# Edits to a minibinder against a fungal ankyrin repeat protein

The target was an ankyrin repeat-containing domain protein from Hypocreomycetidae, possibly a single domain of it.

Target sequence: MDPDNDRFPLHTAAREGRATVAEALLKADPKLSQRKDDDGRFPIHWAASSNNLDIMLLLANQRSFDADVQDDSGWSPLMISASVPDSEAILKLLIQRDADINLKNTSGQVNTPLTSPPQPLHG

Starting binder sequence: SPPPPSDEEMRRIFRQILTVVVAENEGKVDLKELKKALENILVAFGVPESRKKKLRKTFKEILEELLAQ

Backbone model:
Amino acid sequence: MDPDNDRFPLHTAAREGRATVAEALLKADPKLSQRKDDDGRFPIHWAASSNNLDIMLLLANQRSFDADVQDDSGWSPLMISASVPDSEAILKLLIQRDADINLKNTSGQVNTPLTSPPQPLHG
Amino acid sequence: SPPPPSDEEMRRIFRQILTVVVAENEGKVDLKELKKALENILVAFGVPESRKKKLRKTFKEILEELLAQ
């Protein structure tokens, strides 16, 4: 992908594991982490599916970080990472950052964990 | 959408999640919460009803193995 013609450069960097590029992009425009691409994904979902811990760490340091944000198919980063082999480092990071293991995997039913103590709200 | 993971793949998914959860809680897991999480995981991955009984047993076996360590 030609970087000068890429509409979603942070998503591309997250998918491809280009941590230095992702860091520069986030420094220049932190709001890039809050954009969905044409596949309905935020950059965090690509970091999860590509198992890119360095990218996930950069995203986790953003003020806007939401460990439970869902893509348009209803998948949280935790669910995506769980499906990827050798993802324990990212799973650990997400769980340490309050990812909800209960009900984030169902199409937006993130508030029905029966006794979920923190009440994560989602989007 | 992709086909549901095989029983072998679901075992790996369960082990990855449970390894982290048990370690991060120092073995003090909330079994009620984990049972609910299991049902949501099975739904999220599109696991058909015919496979759920075996996979619940697999989840319990992995959890017991990890707690015994």

All structures and outcomes were computed rather than measured, with each effect resting on a model's assessment of the predicted interface.

Trial 1. E33M/L34V/N40Y changed helix 2 of the starting binder, the best design so far. Glu33 had hydrogen-bonded to target Asn102, and Leu34 had grazed target Ile101. Asn40 had bonded to the backbone of target Asn102 and rested against that residue and Leu103. The predicted effect was negative. The model could not place the variant reliably. Two polar partners of one target loop had been replaced together, so the cause could not be isolated.

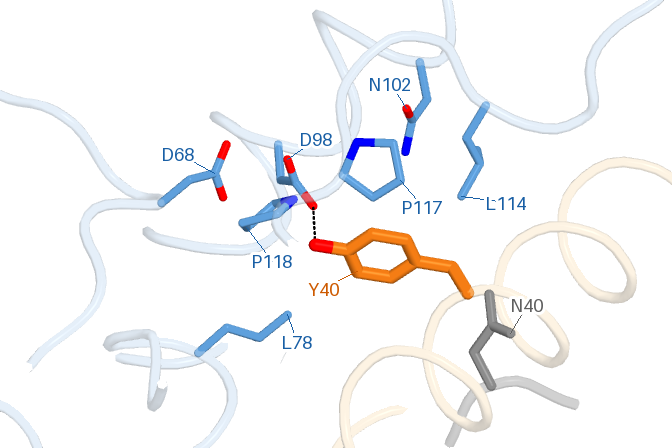
N40Y near target Asn102 and Leu114, with the old side chain in gray, the new one in orange and target residues in blue. In every panel, a dashed line is a polar contact in that particular model; the description keeps to bonds found in a majority of the models.

Trial 2. I17T/N40I/A44L altered Asn40 along with Ile17 in helix 1, which lay against target Ala82, and Ala44 in helix 2, which met target Met79. The predicted effect was strongly negative, and no dependable binding mode emerged. Isoleucine cannot make asparagine's side-chain hydrogen bonds, threonine offers less nonpolar surface, and leucine may have reached too far at position 44. Any of these could have contributed.

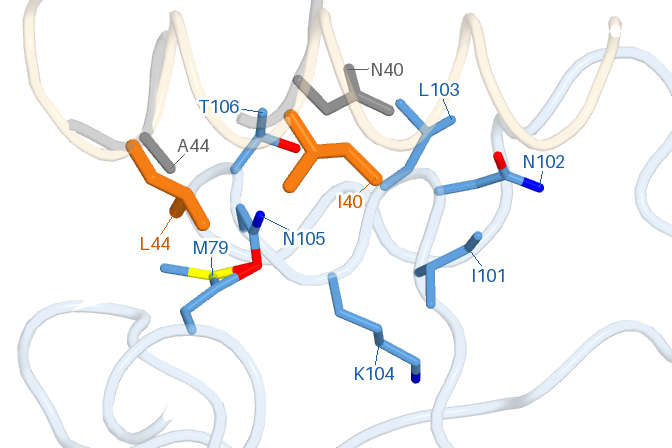
A44L and N40I overlaid on the earlier pose, near target Met79, Asn102 and Leu103.

Trial 3. I17V/E24N/N40D again changed Ile17 and Asn40, this time with Glu24 in helix 1, which touched target Lys92 and hydrogen-bonded to target Gln96. A large negative effect was predicted, with the binder's placement uncertain. Aspartate resembles asparagine in shape but cannot donate a hydrogen bond, and its charge may have been unwelcome beside the target backbone. The two shortened side chains in helix 1 were also possible causes.

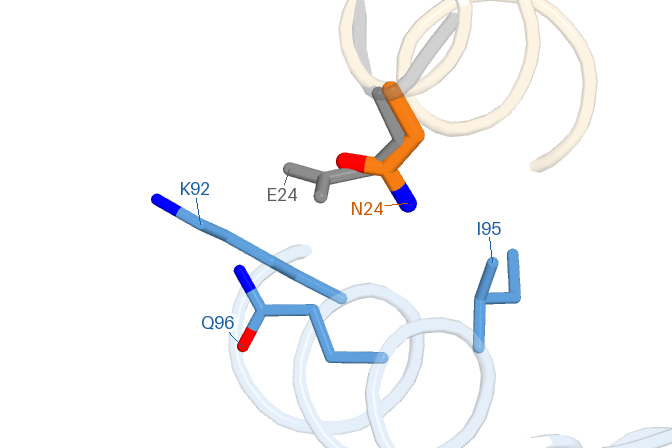
E24N overlaid on the earlier pose, beside target Lys92, Ile95 and Gln96.

Trial 4. Q16K replaced a helix 1 glutamine that hydrogen-bonded to the backbone of target Ala82, Val84, Asp86 and Ser87, and to the Ser87 side chain. This single edit had a strongly negative predicted effect and left no credible pose. Glutamine's neutral amide both donates and accepts hydrogen bonds. Lysine is longer, charged and only a donor, so it probably could not satisfy the turn where the target helix gives way to a loop.

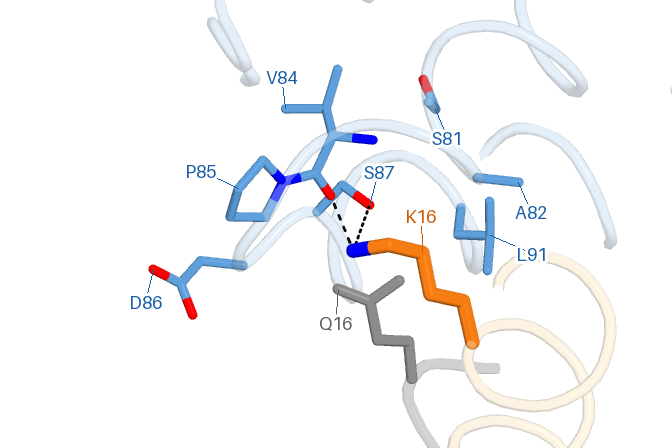
Q16K beside target Ala82, Val84, Asp86 and Ser87.

Trial 5. In V20I/E33K/A68S, the helix 1 residue Val20 had been nestled among target Glu88, Leu91, Lys92 and Ile95. Glu33 had bonded to target Asn102, while Ala68 in helix 3 had no lasting contact. The predicted effect was negative, and the docking became uncertain. Isoleucine's extra carbon may have crowded a snug site, although the charge reversal at position 33 could also have mattered.

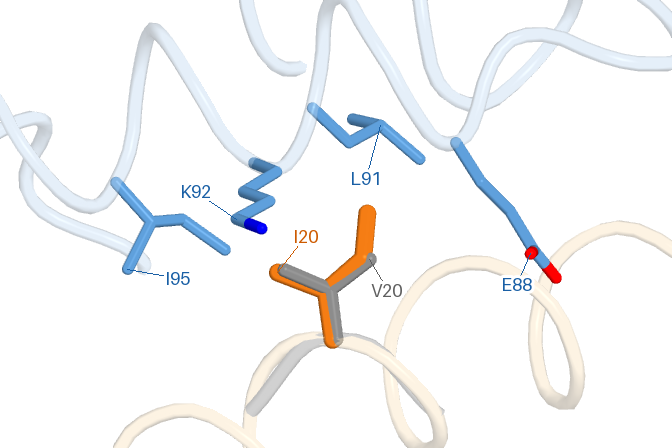
V20I overlaid on the earlier pose, among target Glu88, Leu91, Lys92 and Ile95.

Trial 6. E24F/K32Q/E33K removed the glutamates that bonded to target Gln96 and Asn102 and changed Lys32, a helix 2 residue with no consistent target partner. The combination was predicted to have a large negative effect. No trustworthy complex was obtained. An aromatic ring may have been too bulky against the target helix, but the recurring E33K was another candidate.

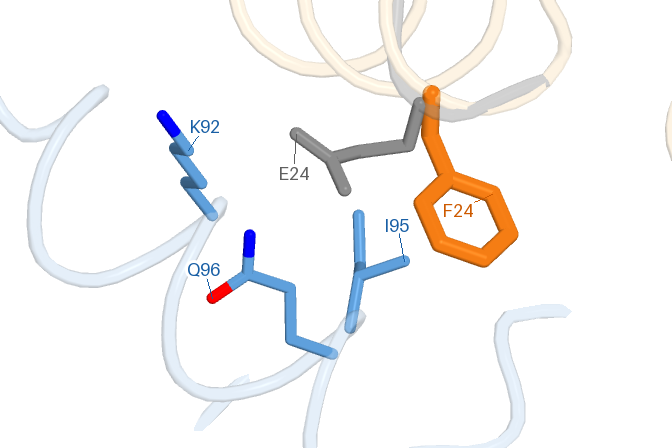
E24F overlaid on the earlier pose, next to target Lys92, Ile95 and Gln96.

Trial 7. N40Y was made alone, at the residue that lay on target Asn102 and Leu103 and bonded to the Asn102 backbone. The predicted effect was strongly negative, with no well-defined pose. Tyrosine was therefore sufficient to disrupt the modelled interface, probably because its ring could not fit where a small amide had met the loop. Why the same edit cost less in trial 1 was unclear.

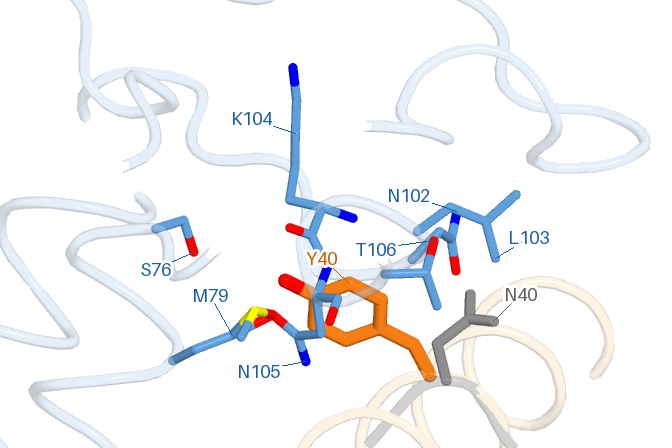
N40Y overlaid on the earlier pose, near target Met79, Asn102 and Leu103.

Trial 8. E33D/K36M/A37N changed three helix 2 residues facing that loop. Glu33 had bonded to target Asn102, Lys36 had brushed it, and Ala37 had rested on target Ile101. The predicted effect was essentially neutral, and the edits were not kept. The binder shifted: Asp33 lost steady contact, Met36 still only brushed target Asn102, and Asn37 touched both Ile101 and Asn102. Binder Asn40 gained a hydrogen bond to target Asn102. The Glu33 bond thus appeared dispensable, at least when other contacts could compensate.

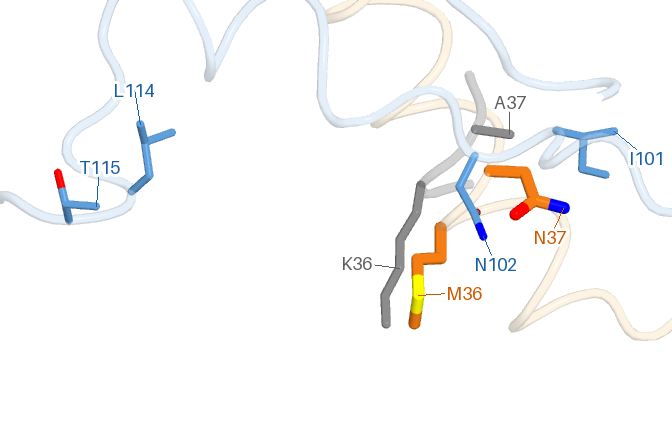
A37N and K36M near target Ile101 and Asn102.

Trial 9. V20L/N40T/F45L altered Val20 on the target's Leu91 and Ile95 surface, Asn40 at the target's Asn102 loop, and Phe45 in helix 2, which lay against target Trp75 and Ser83. A strongly negative effect was predicted, and the model settled on no clear arrangement. Leucine may have been too long at position 20 and a poor substitute for a flat ring at 45, while threonine lacked asparagine's reach. Their contributions could not be separated.

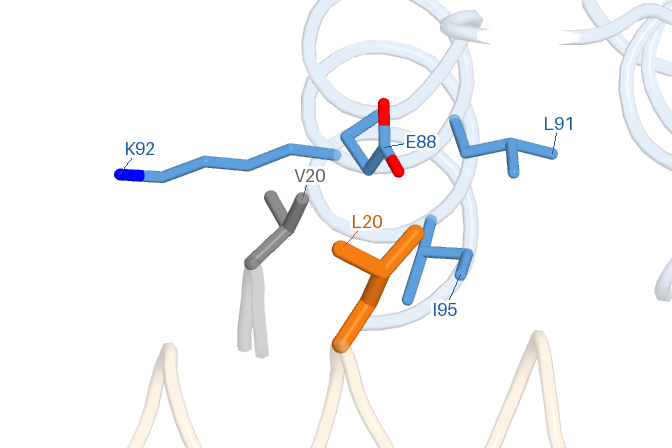
V20L among target Glu88, Leu91, Lys92 and Ile95.

Trial 10. E33T/K36F/N40Y replaced three binder residues that bonded to or grazed target Asn102. For this set the predicted effect was large and negative, and the pose was unreliable. N40Y had produced a comparable loss alone, so little could be inferred about Thr33 or Phe36.

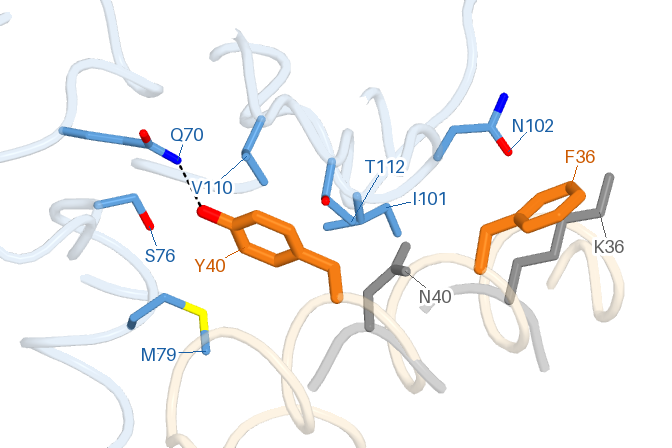
N40Y and K36F near target Met79, Ile101 and Asn102.

Trial 11. E33I/A37I/F45L changed the helix 2 residues that had contacted target Asn102, Ile101 and the Trp75/Ser83 pair, respectively. The predicted effect proved strongly negative, with no convincing placement on the target. Branched isoleucine may have fitted poorly where alanine sat close to the loop. Losing the Phe45 ring beside target Trp75, as in trial 9, was also a plausible cause.

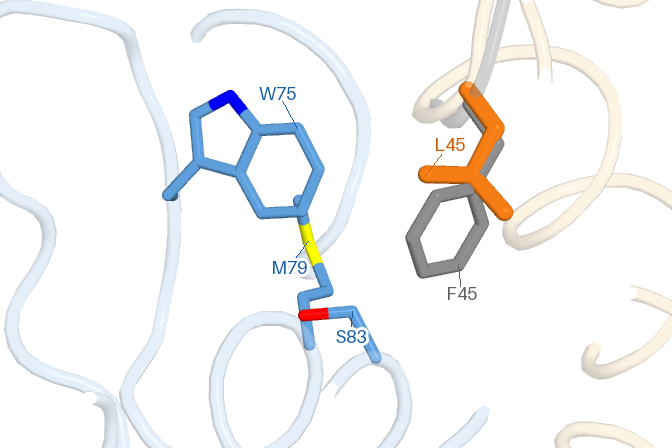
F45L overlaid on the earlier pose, beside target Trp75, Met79 and Ser83.

Trial 12. I13L exchanged a helix 1 isoleucine, packed against target Ala82 and Ser83, for its isomer. The predicted effect was strongly negative, and the binder no longer had a well-determined position. Size and hydrophobicity were essentially unchanged, which suggested that the branch point mattered. Small target side chains allow a close approach, where even a relocated methyl group can spoil the fit.

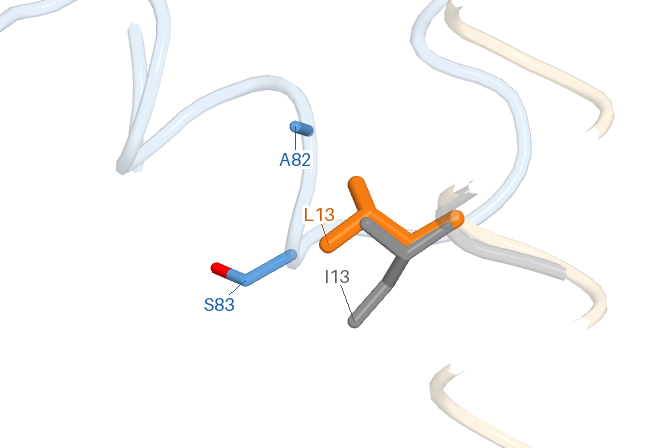
I13L overlaid on the earlier pose, against target Ala82 and Ser83.

Trial 13. E24V/L38V/A44V placed valine at three sites. Glu24 had touched target Lys92 and bonded to Gln96, Leu38 in helix 2 had no steady target contact, and Ala44 had met target Met79. The predicted effect was strongly positive, and this variant became the best design so far. Val24 packed against target Ile95 and Gln96, Val44 reached target Trp75 as well as Met79, and Val38 stayed off the interface. Binder Asn40 gained hydrogen bonds to the backbone of target Ile101 and Leu103, and binder Ile17 now touched Ile101. Compact nonpolar side chains probably improved the fit of both helices, outweighing the lost Gln96 bond, but no single edit could be credited.

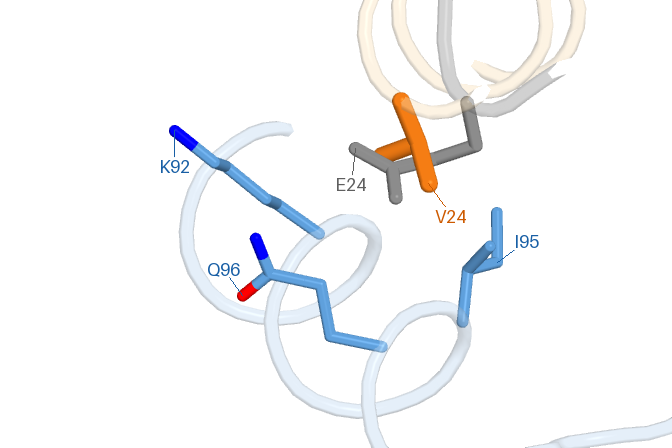
E24V beside target Lys92, Ile95 and Gln96.

Trial 14. R11E, added to the three valines, reversed the charge of a helix 1 residue that had no persistent target contact. A positive effect was predicted, and the edit was carried forward into the new best design so far. Glu11 also stayed clear of the target, and binder Ile17 lost its contact with target Ile101. The contacts did not explain the gain, which may have reflected altered charge balance within the binder.

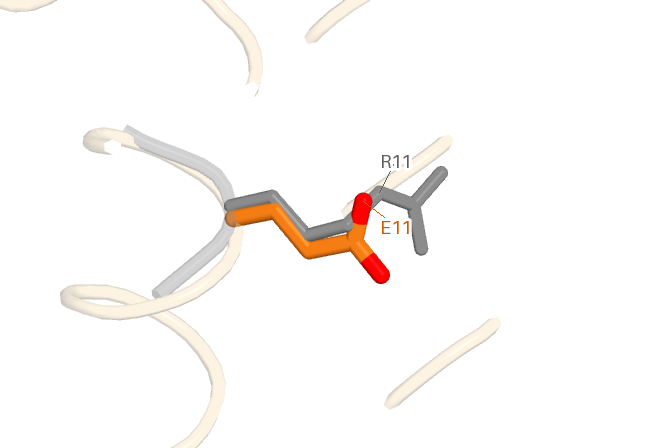
R11E, with no target residue close enough to be drawn.

Trial 15. P2V/I17R/V20P changed Pro2, which touched target Ser116 from the binder's N-terminal loop, Ile17 on target Ala82, and Val20 amid target Glu88, Leu91, Lys92 and Ile95. The predicted effect was large and negative, and no pose could be assigned with confidence. Proline tends to break a helix, and arginine brought a long, charged chain to a nonpolar contact. Either could have unseated helix 1.

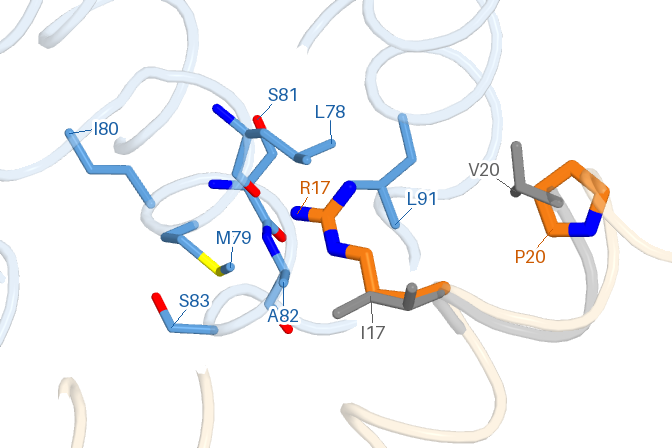
I17R and V20P overlaid on the earlier pose, near target Met79, Ala82 and Leu91.

Trial 16. R12K/L34M/I41L made three conservative exchanges. In the best design so far, Arg12 in helix 1 bonded to the backbone of target Ser83 and lay on Pro85. In helix 2, Leu34 had no regular target contact and Ile41 packed on target Met79. The prediction showed a strongly negative effect. Lys12 lost both of arginine's contacts, whereas Leu41 still touched target Met79 and Met34 remained away from the target. Binder Gln16 gained a bond to the target Ser87 backbone and binder Ile17 regained target Ile101, without offsetting the loss. The missing guanidinium group was the most visible explanation, though altered packing at 34 or 41 was also possible.

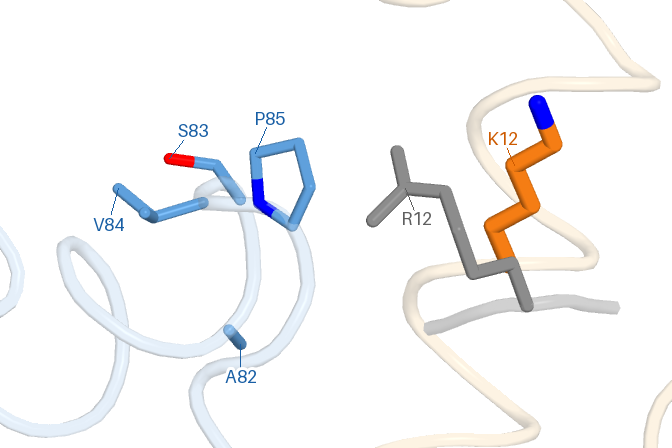
R12K near target Ser83, Val84 and Pro85.

Trial 17. I17T/E33K/A37R altered Ile17 on target Ala82, along with Glu33 and Ala37. Both of these hydrogen-bonded to target Asn102 through their backbones, Glu33 also did so through its side chain, and Ala37 rested on target Ile101. A large negative effect was predicted, leaving the binding mode unresolved. Two long cationic side chains may have kept helix 2 from approaching the loop, and threonine may have weakened the modelled packing of helix 1.

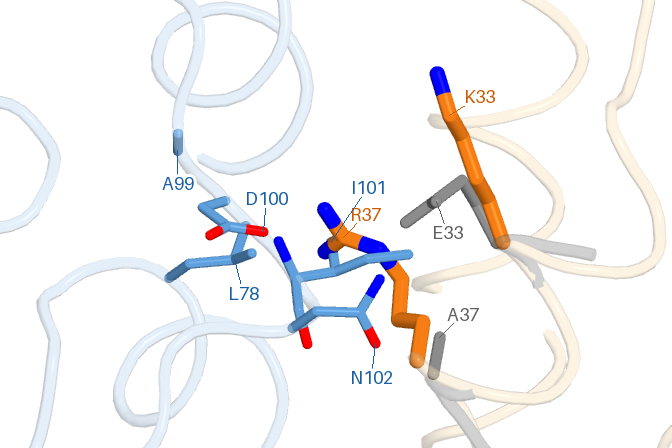
A37R and E33K overlaid on the earlier pose, near target Asp100, Ile101 and Asn102.

Trial 18. Q16R/V43I/F45L replaced Gln16, which bonded to target Ser87 and the backbone of Ala82, Val84 and Asp86, and Phe45, which covered target Trp75, Met79 and Ser83. Val43 in helix 2 had no stable target partner. The predicted effect was strongly negative, and the model found no reliable complex. Like lysine, arginine probably could not reproduce the glutamine's hydrogen bonds, and the loss of the Phe45 ring may have added to the damage.

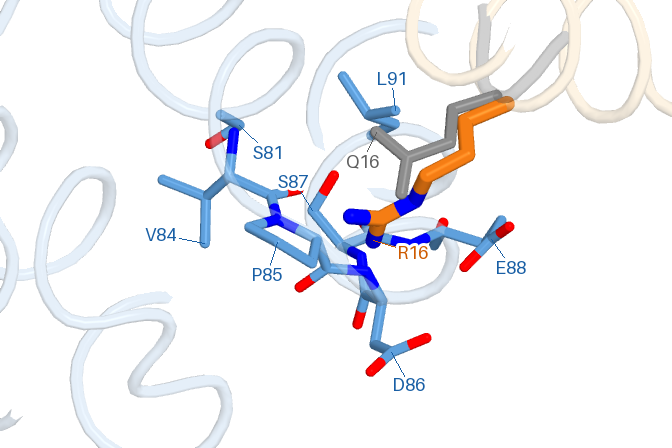
Q16R overlaid on the earlier pose, beside target Val84, Asp86 and Ser87.

The best design overall came from trial 14 and carried R11E/E24V/L38V/A44V. Its interface was predicted with confidence, and the predicted effect relative to the start was strongly positive.

Final binder sequence: SPPPPSDEEMERIFRQILTVVVAVNEGKVDLKELKKAVENILVVFGVPESRKKKLRKTFKEILEELLAQ

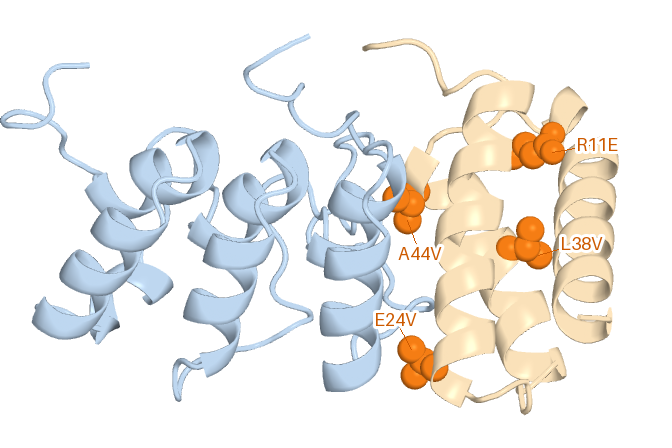
The whole final complex, with the target in pale blue, the binder in pale orange and side chains that differ from the start as orange spheres.

The predictions favored two small, neutral amides on the binder as polar anchors: Gln16 at the target's Ala82 to Ser87 turn, and Asn40 along the target's Ile101 to Leu103 loop. Every variant that replaced either fared worse, and single edits confirmed the sensitivity of both. Binder Arg12, reaching target Ser83 and Pro85, also appeared worth keeping, on less direct evidence.

Around these anchors, the predictions favored closely fitted nonpolar side chains. Helix 1 presented Ile13 and Ile17 to the target's Ala82 region, and Val20 and Val24 to the target helix bearing Leu91, Ile95 and Gln96. Helix 2 presented Ile41, Val44 and aromatic Phe45 to the target's Trp75 and Met79 patch. Only position 13 among these was tested alone, and the valines at 24 and 44 arrived together with Val38. Glutamate was preferred to arginine at binder position 11, away from the interface.

The predictions disfavored a positive charge at binder position 16, a ring at 40 and leucine at 13. Less conclusively, they argued against larger residues or proline at 20, phenylalanine at 24, leucine at 44 or 45, and lysine at 33. Positions 33, 36 and 37 tolerated one modest set of changes, but elsewhere even conservative substitutions often came with large predicted losses.